Client: A phenylalanine juts from a helix of this bacterial polyketide cyclase, with several arginines nearby. What suits such a site?

The target is: MVQRVDVKVRSDAPPERVYRLAADVSTWPEWSPVLRYEVEREGDANGVGEVRVFHNKGRKVPTREEVVELTPNRRVGYVLLSGLAIRDYRAFIDLAPDGGGTTIRWHSSFEPKVPGTGWFYRRVLRSVIARYAEGLAARAASGN

The starting minibinder is: SFLEPMNKEQLKSFLYDVDSVRSLYRKRYGDDILNPYKNTPPARNYKRFKRLRKETKRLLKER

Computed backbone of the complex, before any changes:
């Protein structure tokens, strides 16, 4: 059964500032639980197809993610290639102007690999995505 | 329970994920988890993860 996570957080920063952070993997350790990253494959001229390997606090198994959509100042889309017992994971970081700032909507869908585990992974991923969205919002607004 | 259909490899993988989230909870919500008088959402979730761990380990020993 398809599981969905949908988190909204507001930042005082404008969409172009938030987008620059979200679309640039090298910034992720500055605002998220990512300890370090590697670029397994470079993206095309626009950045689509980039594959990143993330080493996160509290986990030994890295996650591999591929950028599948980039719409400047509006959307970063990615899929999970490996690192969790889920399949068909697709996520979007959607940015909308909001009174001089930005509403960040970080949402995703997936299915569990093992039937019956969907509620567990949804609960974990909602907590993790909320941390990422809050970190992004705060870092963008910090001005530095 | 949804654990019953899992084979040994699936149970090992699930146990690893449960232990990972327990570690994350201890770091983030340590105060809530360690205080027996708190019944916050993180404290309740941690108790659920502890029960899941116990049952997963029990099934692993049986298979």
């Amino acid at each position: 059964m398809v599981q969905r996570v949908d988190v909204k957080v507001r930042s005082d920063a404008p969409p172009e500032r938030v987008y620059r952070l979200a679309a640039d993997v090298s910034t992720w350790p500055e605002w998220s639980p990512v300890l370090r990253y590697e670029v397994e494959r470079e993206g095309d001229a626009n950045g689509v197809g980039e594959v990143r390997v993330f080493h996160n606090k509290g986990r030994k198994v890295p996650t591999r993610e591929e950028v599948v959509e980039l719409t400047p100042n509006r959307r970063v889309g990615y899929v999970l290639l490996s690192g969790l017992a889920i399949r068909d994971y697709r996520a979007f970081i959607d940015l909308a102007p909001d009174g001089g700032g930005t509403t960040i909507r970080w949402h995703s869908s997936f299915e569990p690999k093992v039937p019956g585990t969907g509620w567990f992974y949804r609960r974990v991923l909602r907590s993790v995505i909320a941390r990422y969205a809050e970190g992004l919002a705060a870092r963008a607004a910090s001005g530095n | 329970s949804f654990l019953e259909p899992m084979n040994k490899e699936q149970l090992k993988s699930f146990l690893y994920d449960v232990d990972s989230v327990r570690s994350l909870y201890r770091k983030r919500y340590g105060d809530d988890i360690l205080n027996p008088y708190k019944n916050t959402p993180p404290a309740r979730n941690y108790k659920r993860f502890k029960r899941l761990r116990k049952e997963t380990k029990r099934l692993l020993k049986e298979r």

Consultant: That is target F120, and the binder surrounds it with F14, V18 and V21 from helix 1 and F49 and L52 from helix 2. All structures and outcomes here are predictions, with no measurements behind them.

Client: Take each variant against the best design so far. How does binder replacement R48→E fare?

Consultant: It is predicted to be helpful, and is kept. The arginine on helix 2 sits near target R123, positive against positive. Glutamate rests against target W119 and probably relieves that repulsion.

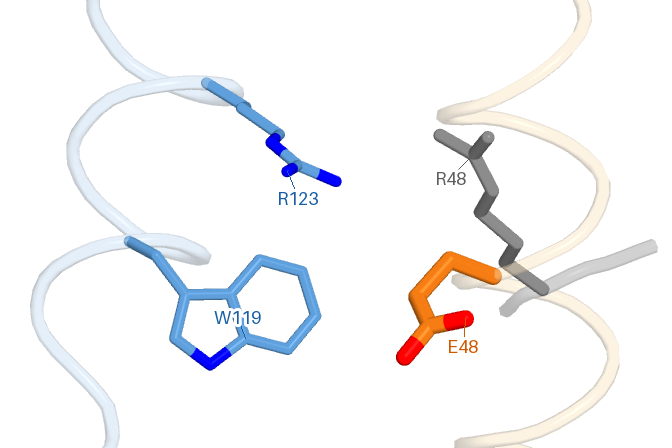
R48→E beside target W119 and R123, with the old side chain gray, the new one orange and target residues blue. These views use one predicted model apiece and draw its polar contacts as dashes; the text follows the consensus of the predictions, so the two can differ.

Client: And L52→F?

Consultant: That is computed to be highly unfavorable. Leucine lies against target W119, while the phenylalanine variant has no reliable pose. The larger, stiffer side chain may not fit, so leucine stays.

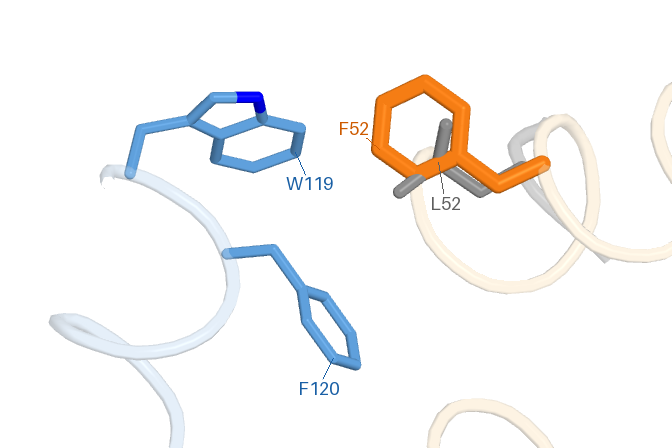
L52→F with target W119 and F120.

Client: What about F14→H + Y16→T, in helix 1?

Consultant: The pair is predicted to be very harmful. Binder F14 covers target F120, and binder Y16 touches target R59 and hydrogen-bonds to the backbone of target K60. No dependable pose remains, and either replacement could be responsible.

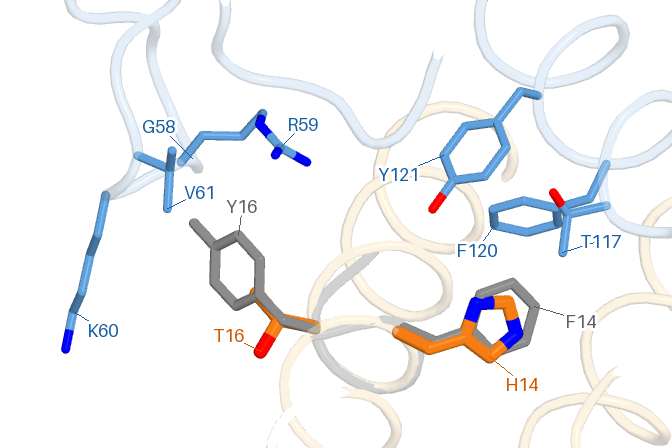
F14→H + Y16→T laid onto the earlier pose, near target R59, K60 and F120.

Client: How about Q10→A + F14→Y?

Consultant: This variant is predicted to bind far more weakly, and its placement is uncertain. Binder Q10 only grazes target V114. Tyrosine's hydroxyl might suit the nonpolar contact with target F120 poorly, but the two effects cannot be separated.

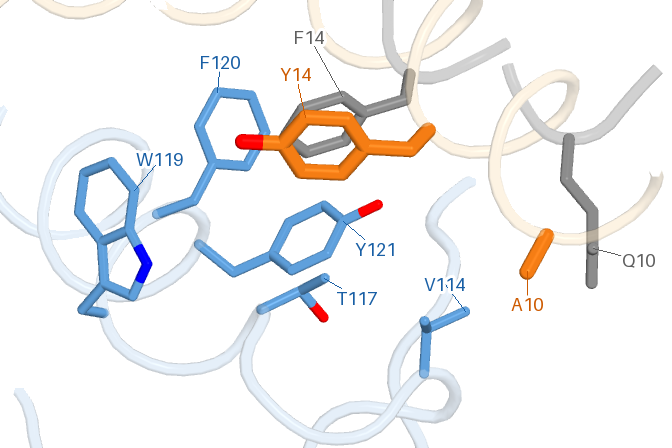
Q10→A + F14→Y with target V114, T117 and F120.

Client: What does S20→W do?

Consultant: It is predicted to bind much more tightly, and carries forward. Serine, on helix 1, just brushes target G58 and R59. Tryptophan reaches target R59, L84, V124 and V128, apparently covering a hydrophobic patch that serine leaves open.

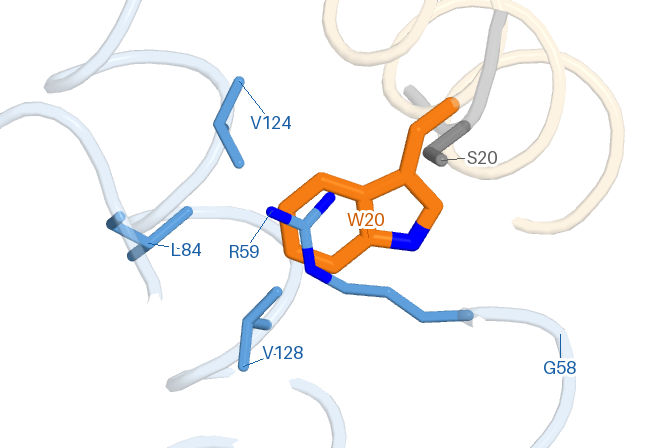
S20→W among target R59, L84, V124 and V128.

Client: And W20→M?

Consultant: Methionine is computed to be strongly unfavorable. It keeps only the contact with target R59, suggesting that a flexible hydrophobic chain cannot stand in for a broad ring. Binder K27 also ends up near the like charge of target R131.

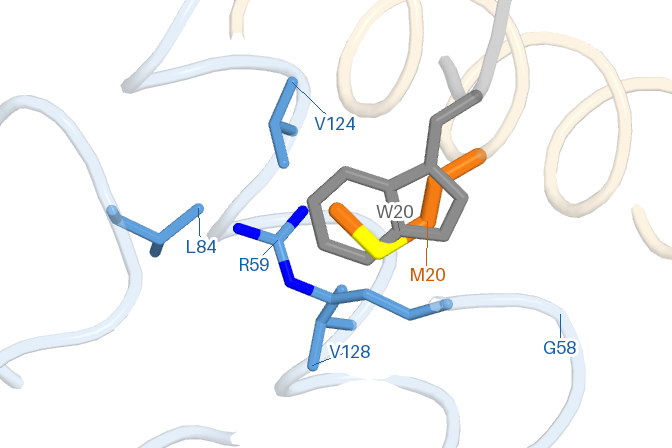
W20→M with target R59, L84, V124 and V128.

Client: What happens with D17→R + W20→D?

Consultant: The design is predicted to bind far more weakly, in a different pose. Binder D17, on helix 1, forms a salt bridge with target R59 and a hydrogen bond with target Y121. Arginine instead confronts R59 with a like charge, while aspartate at 20 finds no lasting partner.

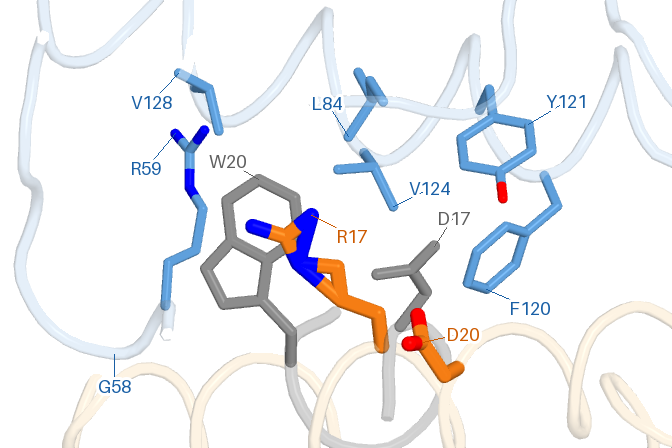
D17→R + W20→D near target R59, F120, Y121 and V124.

Client: How does F14→I + Y25→Q compare?

Consultant: It is predicted to be harmful. Isoleucine still meets target F120, but glutamine gives up the tyrosine's contact from helix 1 to target R123. Other contacts rearrange too, with binder M6 leaving target V114, so no single cause stands out.

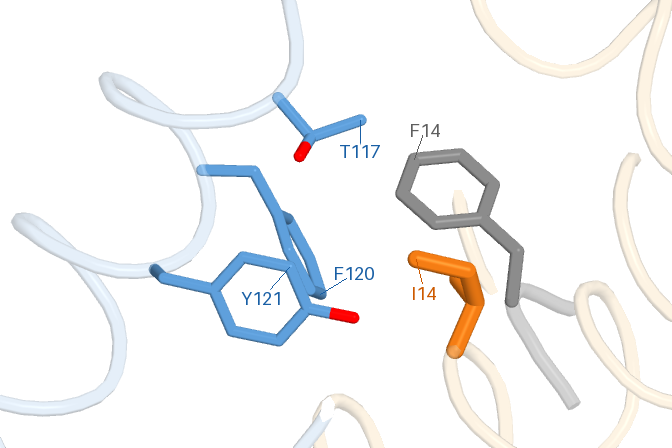
F14→I beside target T117, F120 and Y121.

Client: And Y29→N, further along helix 1?

Consultant: That is computed to be very unfavorable. Tyrosine only skims target R126 and asparagine holds no contact, which hardly explains so large an effect. The pose shifts, however, parting binder W20 from target V128, so the tyrosine may support the binder's shape.

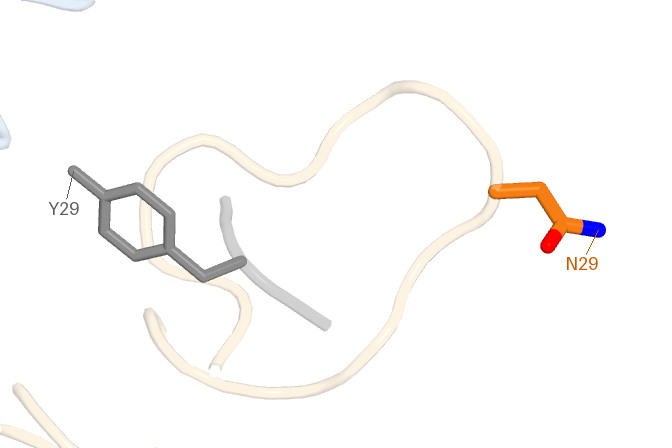
Y29→N, with the old binder laid onto the new pose.

Client: What about D17→F?

Consultant: It is predicted to be very harmful, leaving no trustworthy pose. Phenylalanine can make neither the salt bridge to target R59 nor the hydrogen bond to target Y121, a plausible reason.

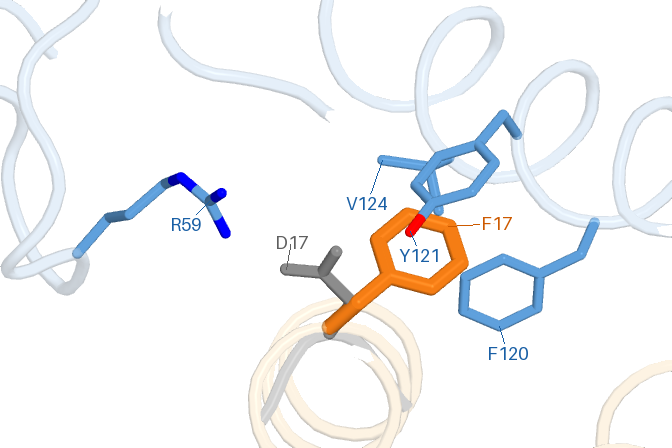
D17→F laid onto the earlier pose, with target R59, F120 and Y121.

Client: And W20→Q?

Consultant: With glutamine the design is predicted to bind much more weakly. It touches target R59 and hydrogen-bonds to the backbone of target G58, but that seems poor compensation for uncovering target L84, V124 and V128.

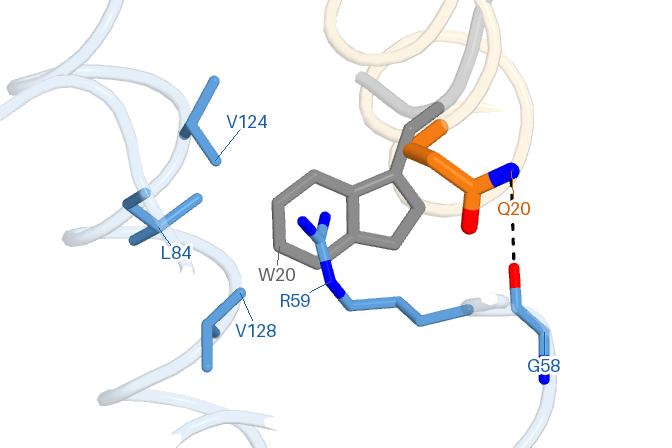
W20→Q with target G58, R59, L84, V124 and V128.

Client: What comes of V18→W + L52→F?

Consultant: Together they are computed to be highly unfavorable. Valine sits against target F120 and leucine against target W119, and enlarging both leaves no credible pose. Since L52→F does that alone, this says little about position 18.

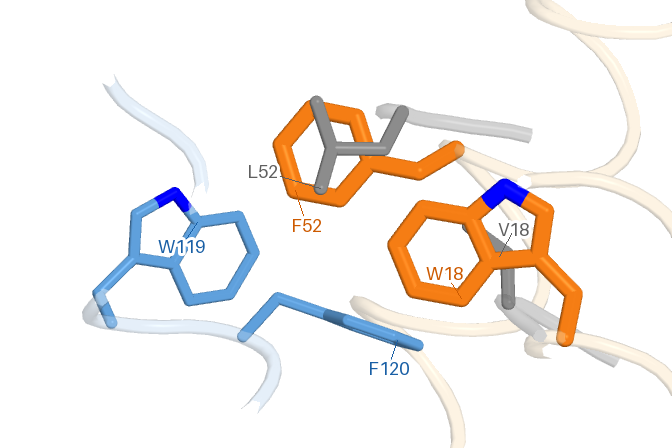
V18→W + L52→F beside target W119 and F120.

Client: How does W20→Y fare?

Consultant: It is predicted to be harmless, though no real gain, so tryptophan stays. Tyrosine misses target L84 but still covers target R59, V124 and V128. An aromatic ring reaching those valines looks like the shared requirement.

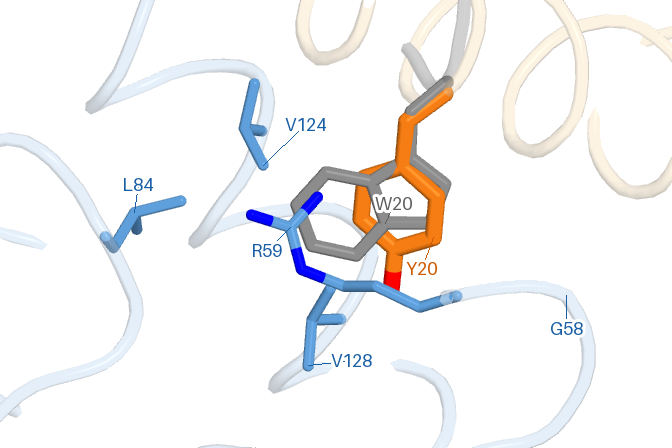
W20→Y among target R59, L84, V124 and V128.

Client: And D17→W?

Consultant: It is computed to be strongly unfavorable. Tryptophan spreads over target R59, L84, F120, Y121 and V124 but forfeits aspartate's salt bridge and hydrogen bond. Binder W20 loses target R59 and L84, suggesting that the rings also compete for room.

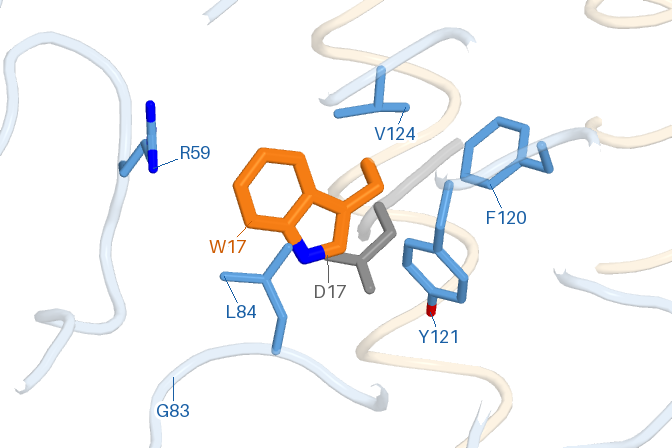
D17→W among target R59, L84, F120 and Y121.

Client: What about S13→N + K27→E, both in helix 1?

Consultant: This variant is predicted to bind more tightly, and both replacements are kept. Neither old residue has a stable target contact. Now asparagine grazes target V61 and glutamate forms a salt bridge with target R131. Binder L24 also gains target V128, while binder Y16 loses its hydrogen bond to the target backbone. The charge pair may contribute, but is not tested alone.

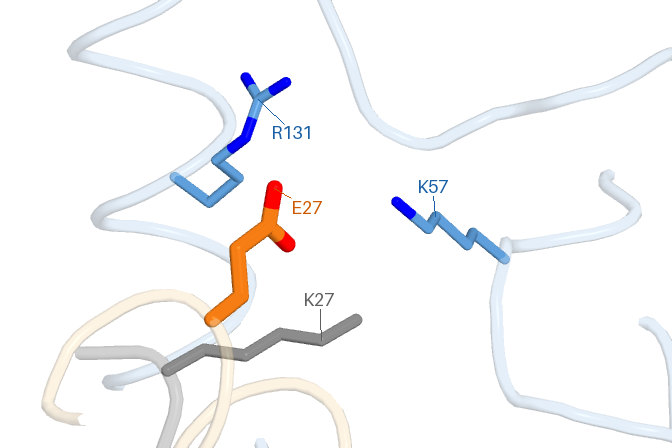
K27→E with target K57 and R131.

Client: And I33→N + N45→D?

Consultant: The pair is computed to be favorable and carries forward. Binder position 33, in a loop, has no consistent target contact either way. On helix 2, aspartate turns a hydrogen bond with target R123 into a salt bridge. That could explain the gain, though the loop change may matter too.

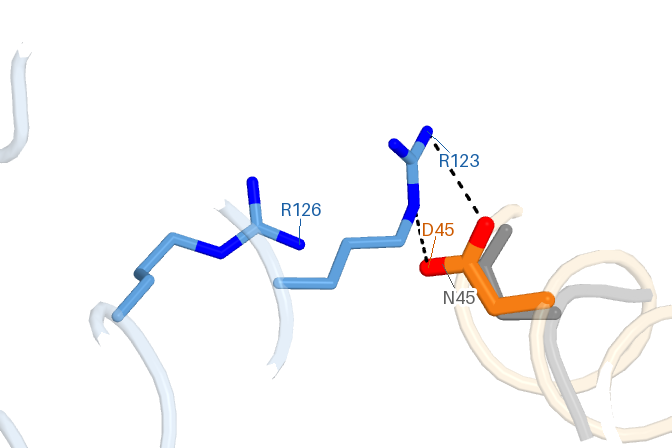
N45→D beside target R123 and R126.

Client: What does D17→L do?

Consultant: Leucine is predicted to be very harmful. It touches target R59, L84, F120, Y121 and V124, yet makes neither of aspartate's polar bonds, and binder F2, M6 and Y16 lose contacts. Wider nonpolar packing apparently cannot replace the carboxylate.

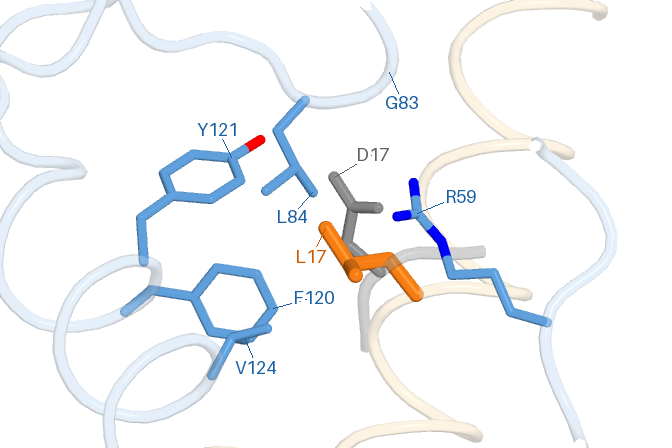
D17→L with target R59, L84, F120 and Y121.

Client: And W20→S + D45→N?

Consultant: That variant is predicted to bind far more weakly. Serine hydrogen-bonds to target R59 but leaves target V124 and V128, asparagine has only a hydrogen bond in place of the salt bridge to target R123, and binder E27 switches from target R131 to K57. The earlier S20→W result suggests that losing the ring matters considerably.

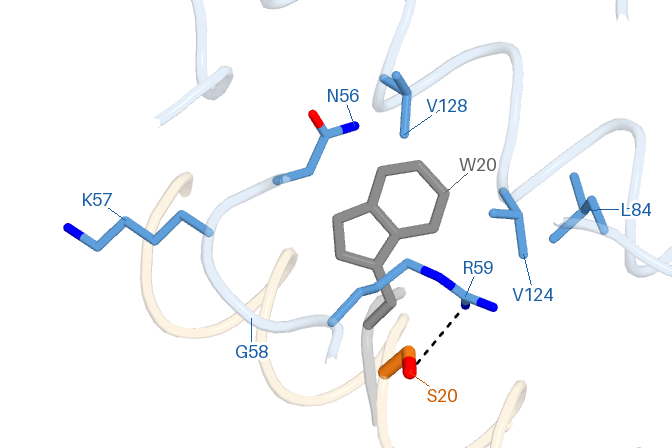
W20→S with target R59, V124 and V128.

Client: Which design is best overall?

Consultant: The one carrying S13→N + S20→W + K27→E + I33→N + N45→D + R48→E, predicted to bind much more tightly than the start, with a confidently modelled interface.

Its sequence is: SFLEPMNKEQLKNFLYDVDWVRSLYRERYGDDNLNPYKNTPPARDYKEFKRLRKETKRLLKER

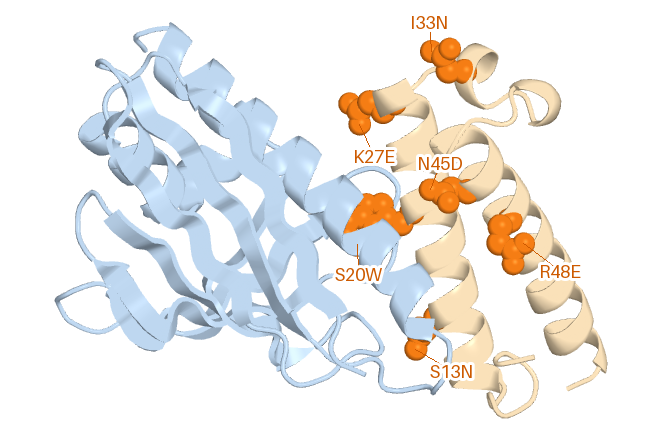
The final complex, target pale blue and binder pale orange, with side chains that differ from the start as orange spheres.

Client: So what does this target want?

Consultant: The predictions favor aspartate at binder position 17, pairing with target R59 and Y121, and tryptophan or tyrosine at 20, covering target V124 and V128. They favor keeping binder F14, V18 and L52 against target F120 and W119, and acidic side chains at 27, 45 and 48 near the target's arginines, though only 48 is tested alone. They argue against hydrophobic or positive residues at 17, losing the ring at 20, asparagine in place of binder Y29, and phenylalanine at 52.